# Computed substitutions in a minibinder against a methyltransferase type 11 domain-containing protein

The target is a methyltransferase type 11 domain-containing protein from Actinomycetota; the sequence shown may be one domain of it.

Target sequence: MVMIDIGGGTIPAAGCINLDPHHGQGEWRRKIQDGIPMPDNSVVAVRASHVMEHVPSGDERLFVMNEVYRVLISGGTFEIIVPCVGANGKLIEGWWAYADPTHVSFWYYPESWLYFCDGPFKPNADYGMKIWSALRDEDMELRMGWEARVVLRKP

Starting design, the first reference: SEKEAQLRRELDEAFDRAKEKIAKIALRYDDEIDREAEEIKKKVKDPVEQARLAGEVYLRLKPIAVKKFRKEYAKFMKEKKEIIERVRRQ

Folding the sequences together gives this model.
Amino acid sequence: MVMIDIGGGTIPAAGCINLDPHHGQGEWRRKIQDGIPMPDNSVVAVRASHVMEHVPSGDERLFVMNEVYRVLISGGTFEIIVPCVGANGKLIEGWWAYADPTHVSFWYYPESWLYFCDGPFKPNADYGMKIWSALRDEDMELRMGWEARVVLRKP
Amino acid sequence: SEKEAQLRRELDEAFDRAKEKIAKIALRYDDEIDREAEEIKKKVKDPVEQARLAGEVYLRLKPIAVKKFRKEYAKFMKEKKEIIERVRRQ
Repeated sequence: MVMIDIGGGTIPAAGCINLDPHHGQGEWRRKIQDGIPMPDNSVVAVRASHVMEHVPSGDERLFVMNEVYRVLISGGTFEIIVPCVGANGKLIEGWWAYADPTHVSFWYYPESWLYFCDGPFKPNADYGMKIWSALRDEDMELRMGWEARVVLRKP
Repeated sequence: SEKEAQLRRELDEAFDRAKEKIAKIALRYDDEIDREAEEIKKKVKDPVEQARLAGEVYLRLKPIAVKKFRKEYAKFMKEKKEIIERVRRQ
């Protein structure tokens, strides 16, 4: 069973192939924006911990979401762990996202994920966007400091 | 490993201390923004002008708060580096 840790750094998740521009081996030494060197429907799980806030929103984020979708088997998962921002404008609901000057994009909890998922807010325009399964409450966790852990599932 | 578990524990503790400090700053500035917005409601009757002035409070105070977040976060990142170096030398 193939599992991938995107940006796993020096200590990648156990049992994962480390896709990392500095610490990956061979063709795995690359940025996620360069794609995943796996065939379609060949990976059971992908994890990105503190990576997606360094991927610019818009086309690059869409590419990464679609690339992870491409390599996952049906029922495969994409676990995203990222500092996030609340919609209410409260500083307590986003301090970490604001505090790190290297963050190039923001994830708004939970709307930034809902846009990619089946449900009432799924995009209906044909941008070539892949639609993930509807989010389940048990796959979503909002931690102190407004760090989100969200697991997306490929239908 | 034992060394990896020690490292995780010490980093988690350092981050928890940083989170507590930053949360207090965030709450203080959220409270000040709310307080100034309430004073605007007492003084200004036009709802369009109320909204404009409240927006100005937010735009003034948010960068100040974020600068304080970044200062505390930088202290944590320095402490994180020191913890990693110490534990790896053991």

Everything here is computed: a structure prediction model supplies the poses, and its interface score, not a laboratory assay, decides how each design is judged.

## D30L

The D30L design is far inferior to the reference by the score, so the starting design remains the reference. D30 sits on the binder's helix 1, where it packs against the target's K90 and L91 and its side chain hydrogen-bonds to the backbone of L91 and I92. With leucine, the model settles on no reliable placement, so no new contacts can be read. A likely reason is the lost negative charge beside the positively charged K90, a loss that leucine's greasy side chain cannot make good.

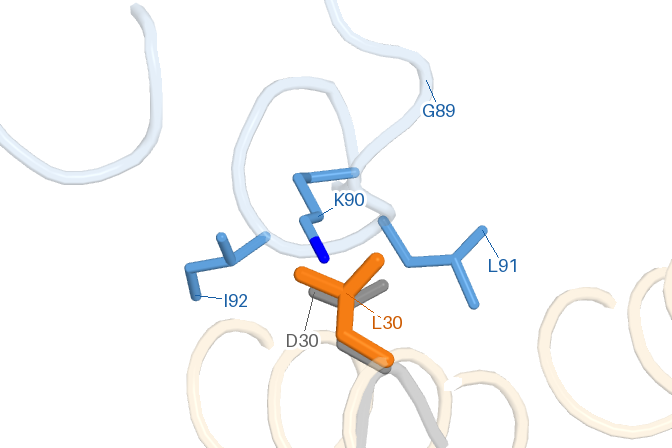
The D30L substitution, with the old side chain in gray, the new one in orange and the target's G89, K90, L91 and I92 in blue, the variant being laid onto the earlier design's pose. In every panel, a dashed line is a polar contact in that particular model; the text counts only contacts that most of the models share.

## F69L

F69L is predicted to be harmless: the design scores about level with the reference, which is kept. F69 lies on the binder's helix 2 and packs against the target's W95 and A99. L69 keeps A99 but gives up W95. Nearby, the binder's A65 picks up the target's L91 while the binder's K62 lets go of it. Leucine is smaller than phenylalanine but still nonpolar, which may be why the exchange costs so little.

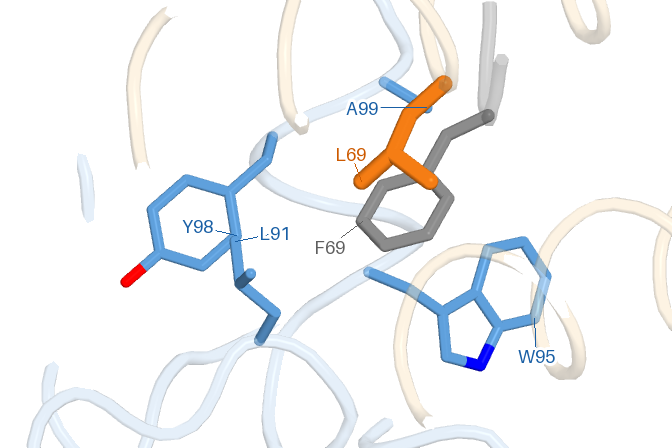
The F69L substitution, shown with the target's L91, W95, Y98 and A99.

## L27V and K62L

Together, L27V and K62L give a design expected to be a much weaker binder than the reference, and neither is carried forward. On helix 1, V27 still packs against the target's I92, as L27 does. On helix 2, K62 rests on the target's L91 and Y98, whereas L62 reaches only L91. The visible loss is therefore at position 62, where a charged side chain also becomes a nonpolar one. That makes K62L the likelier source of the drop, but the pair was scored only as a pair.

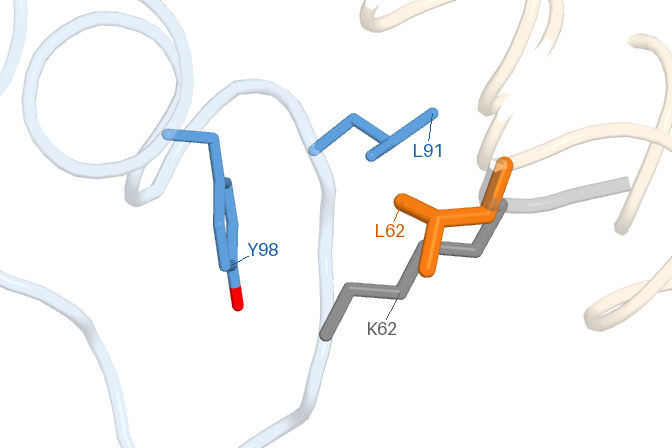
The K62L substitution, shown with the target's L91 and Y98.

## Y73W

With Y73W the design is superior by the score, and it becomes the new reference. Y73, on helix 2, packs against the target's W96, A99 and D100, and W73 keeps all three. The binder's F69 also gains contact with the target's Y98. Tryptophan offers a larger aromatic surface than tyrosine, which probably suits a patch that includes the aromatic W96. The tyrosine's hydroxyl group is evidently not essential here.

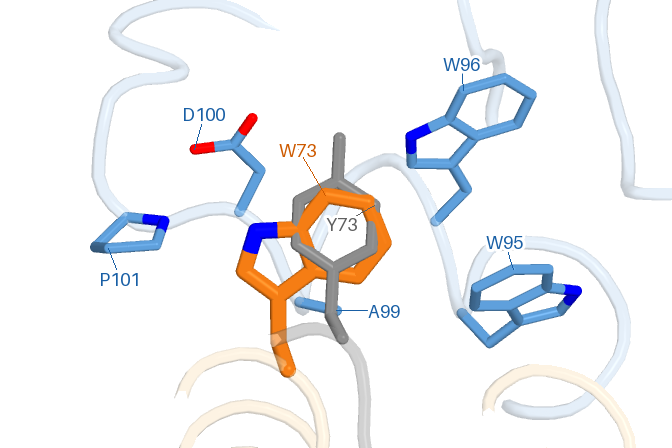
The Y73W substitution, shown with the target's W95, W96, A99, D100 and P101.

## L27E

L27E leaves the predicted binding about where it was, so the reference, now carrying W73, does not change. L27 packs against the target's I92 from helix 1; E27 makes only marginal contact with it. Exchanging a nonpolar side chain for a charged one would usually hurt in a buried spot, so this position probably contributes little. The result also makes L27V a less likely culprit in the earlier pair, though it does not clear it.

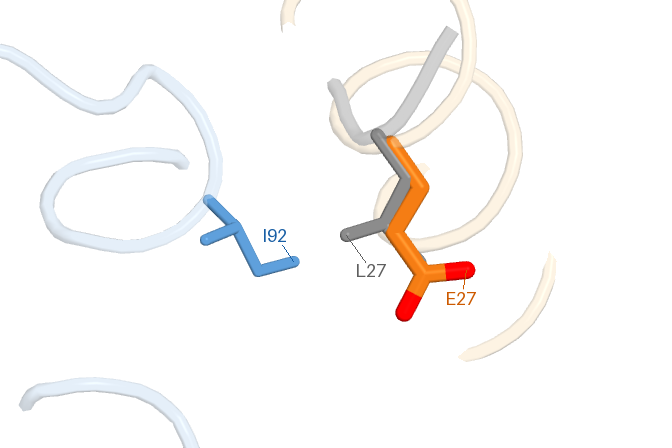
The L27E substitution, shown with the target's I92.

## A26G and W73F

The double substitution A26G and W73F is predicted to be severely harmful, and the reference is retained. A26, on helix 1, packs against the target's L91 and I92; W73, on helix 2, covers W96, A99 and D100. In the variant neither new side chain has a trustworthy position. Both substitutions remove bulk: glycine lacks even alanine's methyl group, and phenylalanine is smaller than tryptophan. Less packing surface is a plausible cause, but the two effects cannot be separated.

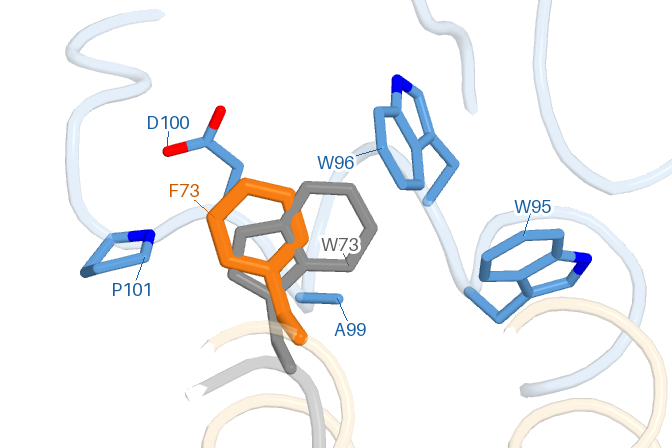
The W73F substitution, shown with the target's W95, W96, A99, D100 and P101.

## R70Y

R70Y is predicted to weaken binding greatly, and the reference keeps its arginine. R70 is on helix 2, where its side chain hydrogen-bonds to the backbone of the target's Y98 and packs against A99 and P101. Y70 retains the packing but not the hydrogen bond, and elsewhere the binder's F15 loses its contact with the target's W95. Tyrosine is large enough to cover the same surface, so the damage more likely comes from losing arginine's positively charged, strongly polar group.

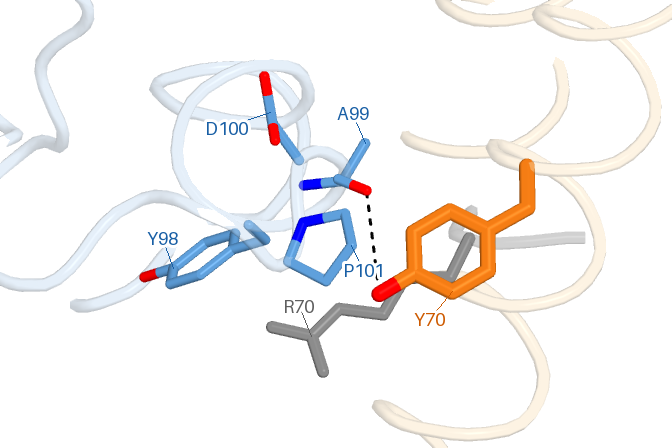
The R70Y substitution, shown with the target's Y98, A99, D100 and P101.

## Y58W

On its own, Y58W makes no real difference to the score, and the reference stays as it is. Y58 belongs to helix 2, and its side chain hydrogen-bonds to the backbone of the target's G89 while also packing against that residue. W58 preserves the hydrogen bond and drops the packing. Both side chains are aromatic with a polar group capable of hydrogen bonding, which fits the near-equal result.

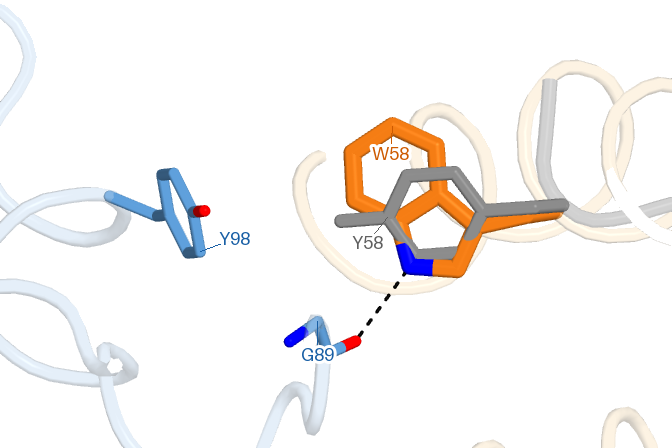
The Y58W substitution, shown with the target's G89 and Y98.

## A23V and Y58W

Combining A23V with Y58W yields a design predicted to bind more tightly than the reference, and both substitutions are carried forward. A23, on helix 1, only grazes the target's I92; V23 packs firmly against I92 and W95. W58 again keeps its hydrogen bond to the backbone of G89 without the packing. The binder's A65 and F69 each gain contact with the target's L91. Because Y58W alone is neutral against this same reference, the gain points to A23V, probably through valine's extra nonpolar surface, although a joint effect remains possible.

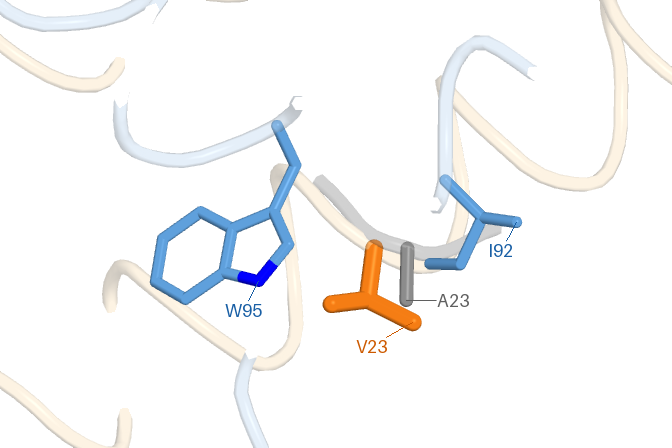
The A23V substitution, shown with the target's I92 and W95.

## I22T and A26L

I22T and A26L together make the design far inferior by the score, so the reference, now with V23, W58 and W73, is unchanged. Both residues are on helix 1: I22 packs against the target's W95, and A26 against L91 and I92. The model places neither replacement with confidence. Threonine is more polar than isoleucine, and leucine is much bulkier than alanine, so either a weaker nonpolar contact or crowding could be responsible. The test does not say which.

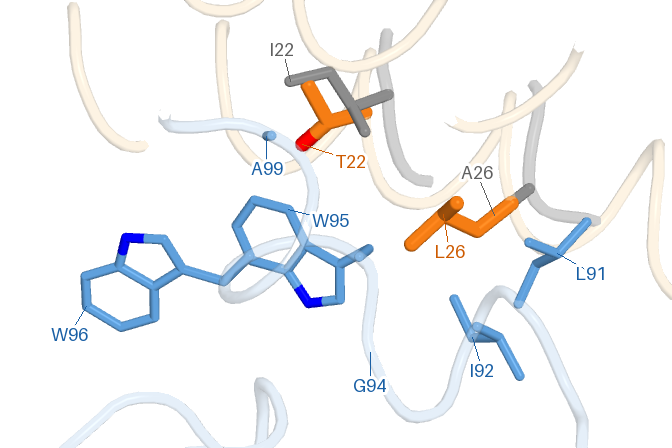
The A26L and I22T substitutions, shown with the target's L91, I92, G94, W95, W96 and A99, the variant being laid onto the earlier design's pose.

## K19Y

K19Y is expected to give a weaker binder, a plain loss rather than a collapse, and K19 stays in the reference. From helix 1, K19 packs against the target's W95. Y19 keeps that contact and adds M144, while the binder's W73 newly reaches W95 and its V23 loses it. Counting contacts would not predict a loss. What tyrosine does lack is lysine's positive charge, and that may matter here.

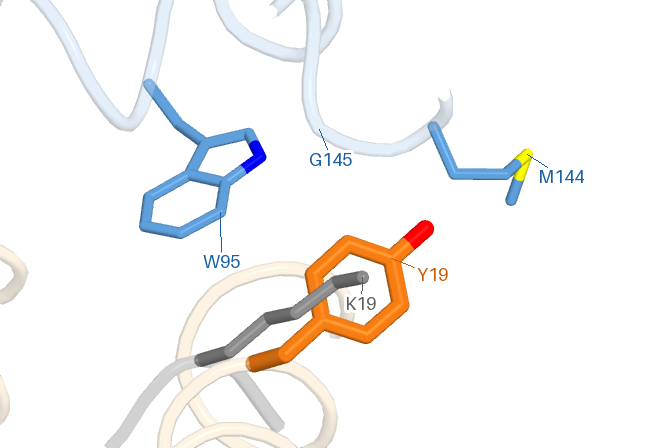
The K19Y substitution, shown with the target's W95, M144 and G145.

## L27Y and D30M

L27Y plus D30M is predicted to be strongly harmful, and the reference is kept. On helix 1, L27 packs against the target's I92, while D30 packs against K90 and L91 and hydrogen-bonds through its side chain to the backbone of L91 and I92. Neither Y27 nor M30 receives a dependable position. Methionine, like the leucine tried earlier at position 30, carries no negative charge to set beside K90, so D30M is the probable main cause. Any contribution from L27Y stays hidden.

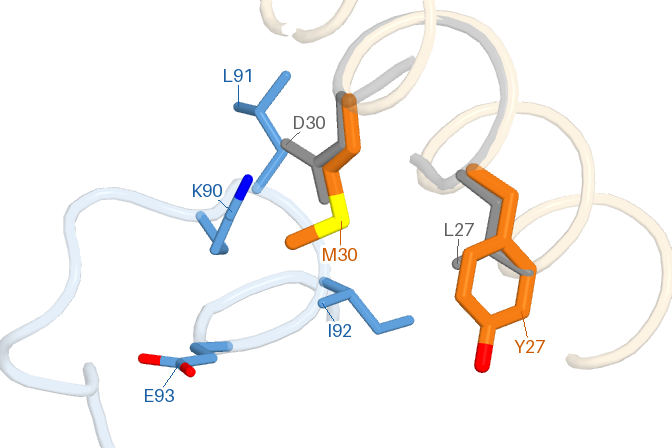
The D30M and L27Y substitutions, shown with the target's K90, L91, I92 and E93, the variant being laid onto the earlier design's pose.

## F69R and R70Y

The F69R and R70Y design falls far below the reference by the score and is set aside. In the reference, F69 packs against the target's L91, W95, Y98 and A99, and the neighboring R70 hydrogen-bonds through its side chain to the backbone of Y98 while packing against A99 and P101. The pose of both replacements is too uncertain to interpret. R70Y alone is already very damaging in an earlier background, so it could account for the result; whether charged R69 adds harm is unresolved.

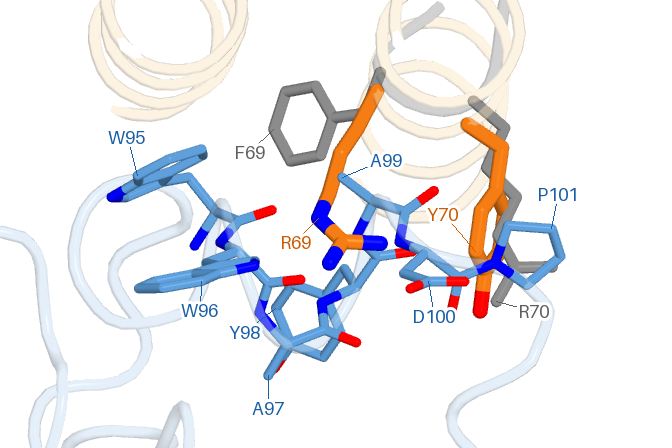
The F69R and R70Y substitutions, shown with the target's W95, W96, A97, Y98, A99, D100 and P101, the variant being laid onto the earlier design's pose.

## Y29I and R70W

Paired, Y29I and R70W are predicted to weaken binding by a large margin, leaving the reference in place. I29, on helix 1, packs against the target's L91, which Y29 hardly meets. On helix 2, W70 even preserves R70's contacts: the hydrogen bond to the backbone of Y98 and the packing against A99 and P101. The binder's W73 gains P101, but K62 loses L91 and F69 loses W95. These modest shifts do not fully explain so large a drop. Loss of arginine's positive charge is common to R70W and R70Y, and may be the underlying problem.

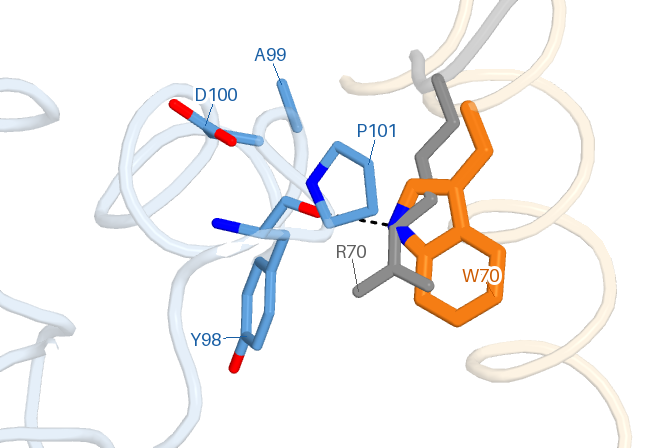
The R70W substitution, shown with the target's Y98, A99, D100 and P101.

## K19R

K19R is predicted to be harmless, with a score about equal to that of the reference, which still carries lysine. R19 packs against the target's W95 just as K19 does. Both side chains are long and positively charged, so the similar outcome is unsurprising, and it agrees with the idea that charge matters more here than the exact side chain.

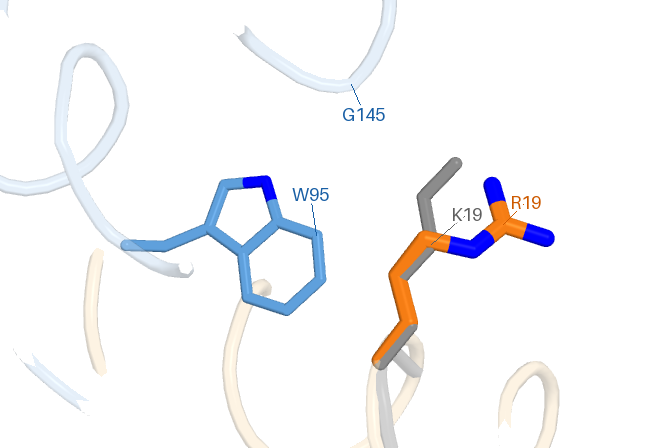
The K19R substitution, shown with the target's W95 and G145.

## D30S and F69N

With D30S and F69N the design is far inferior by the score, and the reference is not replaced. D30 supplies the contacts to the target's K90, L91 and I92 described above; F69 packs against L91, W95, Y98 and A99. Neither S30 nor N69 is placed reliably. Serine is polar but uncharged, so D30S again removes the negative charge near K90. Asparagine, unlike the leucine tolerated earlier at position 69, is polar and poorly suited to nonpolar packing. Either change could be at fault.

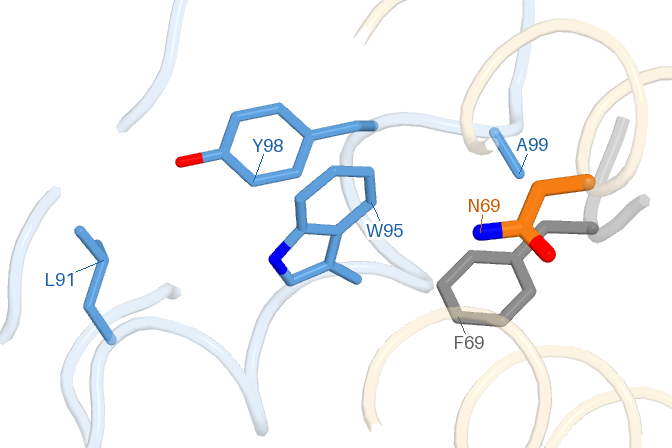
The F69N substitution, shown with the target's L91, W95, Y98 and A99.

## Y29H and A65P

Y29H and A65P together give a design predicted to bind more weakly, though the fall is not among the largest, and the reference holds. H29 makes the same slight contact with the target's L91 as Y29. P65 also keeps A65's packing against L91, while the binder's K62 loses that residue. Proline generally disfavors helices, and position 65 lies within helix 2, so A65P is a reasonable suspect, but not an isolated one.

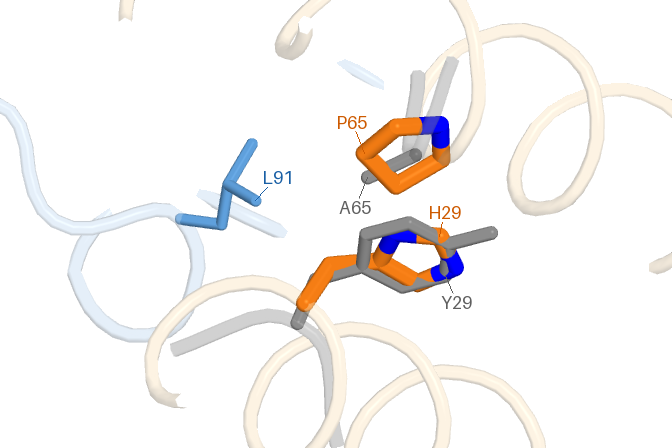
The A65P and Y29H substitutions, shown with the target's L91.

## E4Q and K19R

E4Q combined with K19R scores about the same as the reference, and neither is adopted. E4, on helix 1, has only a fleeting contact with the target's I11, and Q4 has no lasting one. R19 packs against W95 as before. The binder's W58 exchanges its hydrogen bond to the backbone of G89 for packing against the same residue. With so little contact at position 4, removing its negative charge appears to cost nothing noticeable.

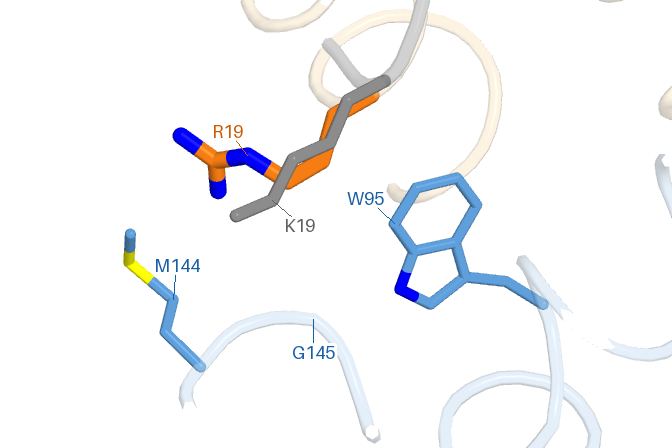
The K19R substitution, shown with the target's W95, M144 and G145.

## The resulting design

The best design overall is the one carrying A23V, Y58W and Y73W. It is far superior to the starting design by the score, and its interface is predicted with confidence.

Final sequence: SEKEAQLRRELDEAFDRAKEKIVKIALRYDDEIDREAEEIKKKVKDPVEQARLAGEVWLRLKPIAVKKFRKEWAKFMKEKKEIIERVRRQ

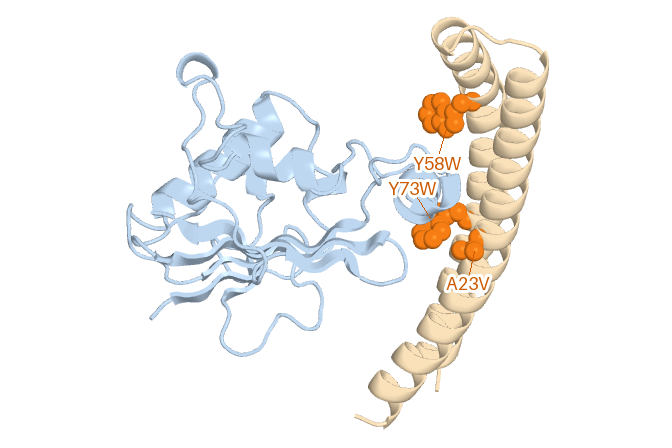
The whole final complex, with the target in pale blue, the binder in pale orange, and the side chains that differ from the starting design as orange spheres.

## What this target wants from a binder

The predictions favor two binder helices set against the target's stretch from G89 to P101, with polar anchors at a few points and nonpolar packing between them.

Position 30 calls for aspartate. Leucine alone is very damaging, and methionine and serine each appear in designs that fail badly, so a negative charge beside the target's K90 looks important. Position 70 calls for arginine: tyrosine fails alone, and tryptophan fails in company even with its contacts intact. Position 19 accepts lysine or arginine against W95, but tyrosine is worse, so a positive charge is the safer choice.

For packing, position 73 favors tryptophan over tyrosine, against W96, A99 and D100. Position 23 appears to favor valine over alanine, facing I92 and W95, with the small doubt that it was scored only alongside Y58W. Position 69 tolerates leucine as well as phenylalanine, which suggests a nonpolar side chain; arginine and asparagine there belong to failed pairs. Alanine at 26 and isoleucine at 22 are best left alone, since every design that alters them does poorly, though always with a second change.

Position 62 is safer as lysine, and proline at 65 is best avoided, both on paired evidence. Positions 4, 27 and 58 look more forgiving: E4Q, L27E and Y58W are all close to neutral, so they offer room for change but little promise of gain by themselves. F15, D34 and V66 also touch the target, but no substitution tests them.

The broadest caution is that matching contacts do not guarantee a matching score. Replacements at 19 and 70 can cover the same target residues and still be predicted to bind more weakly, so charge deserves as much attention as fit.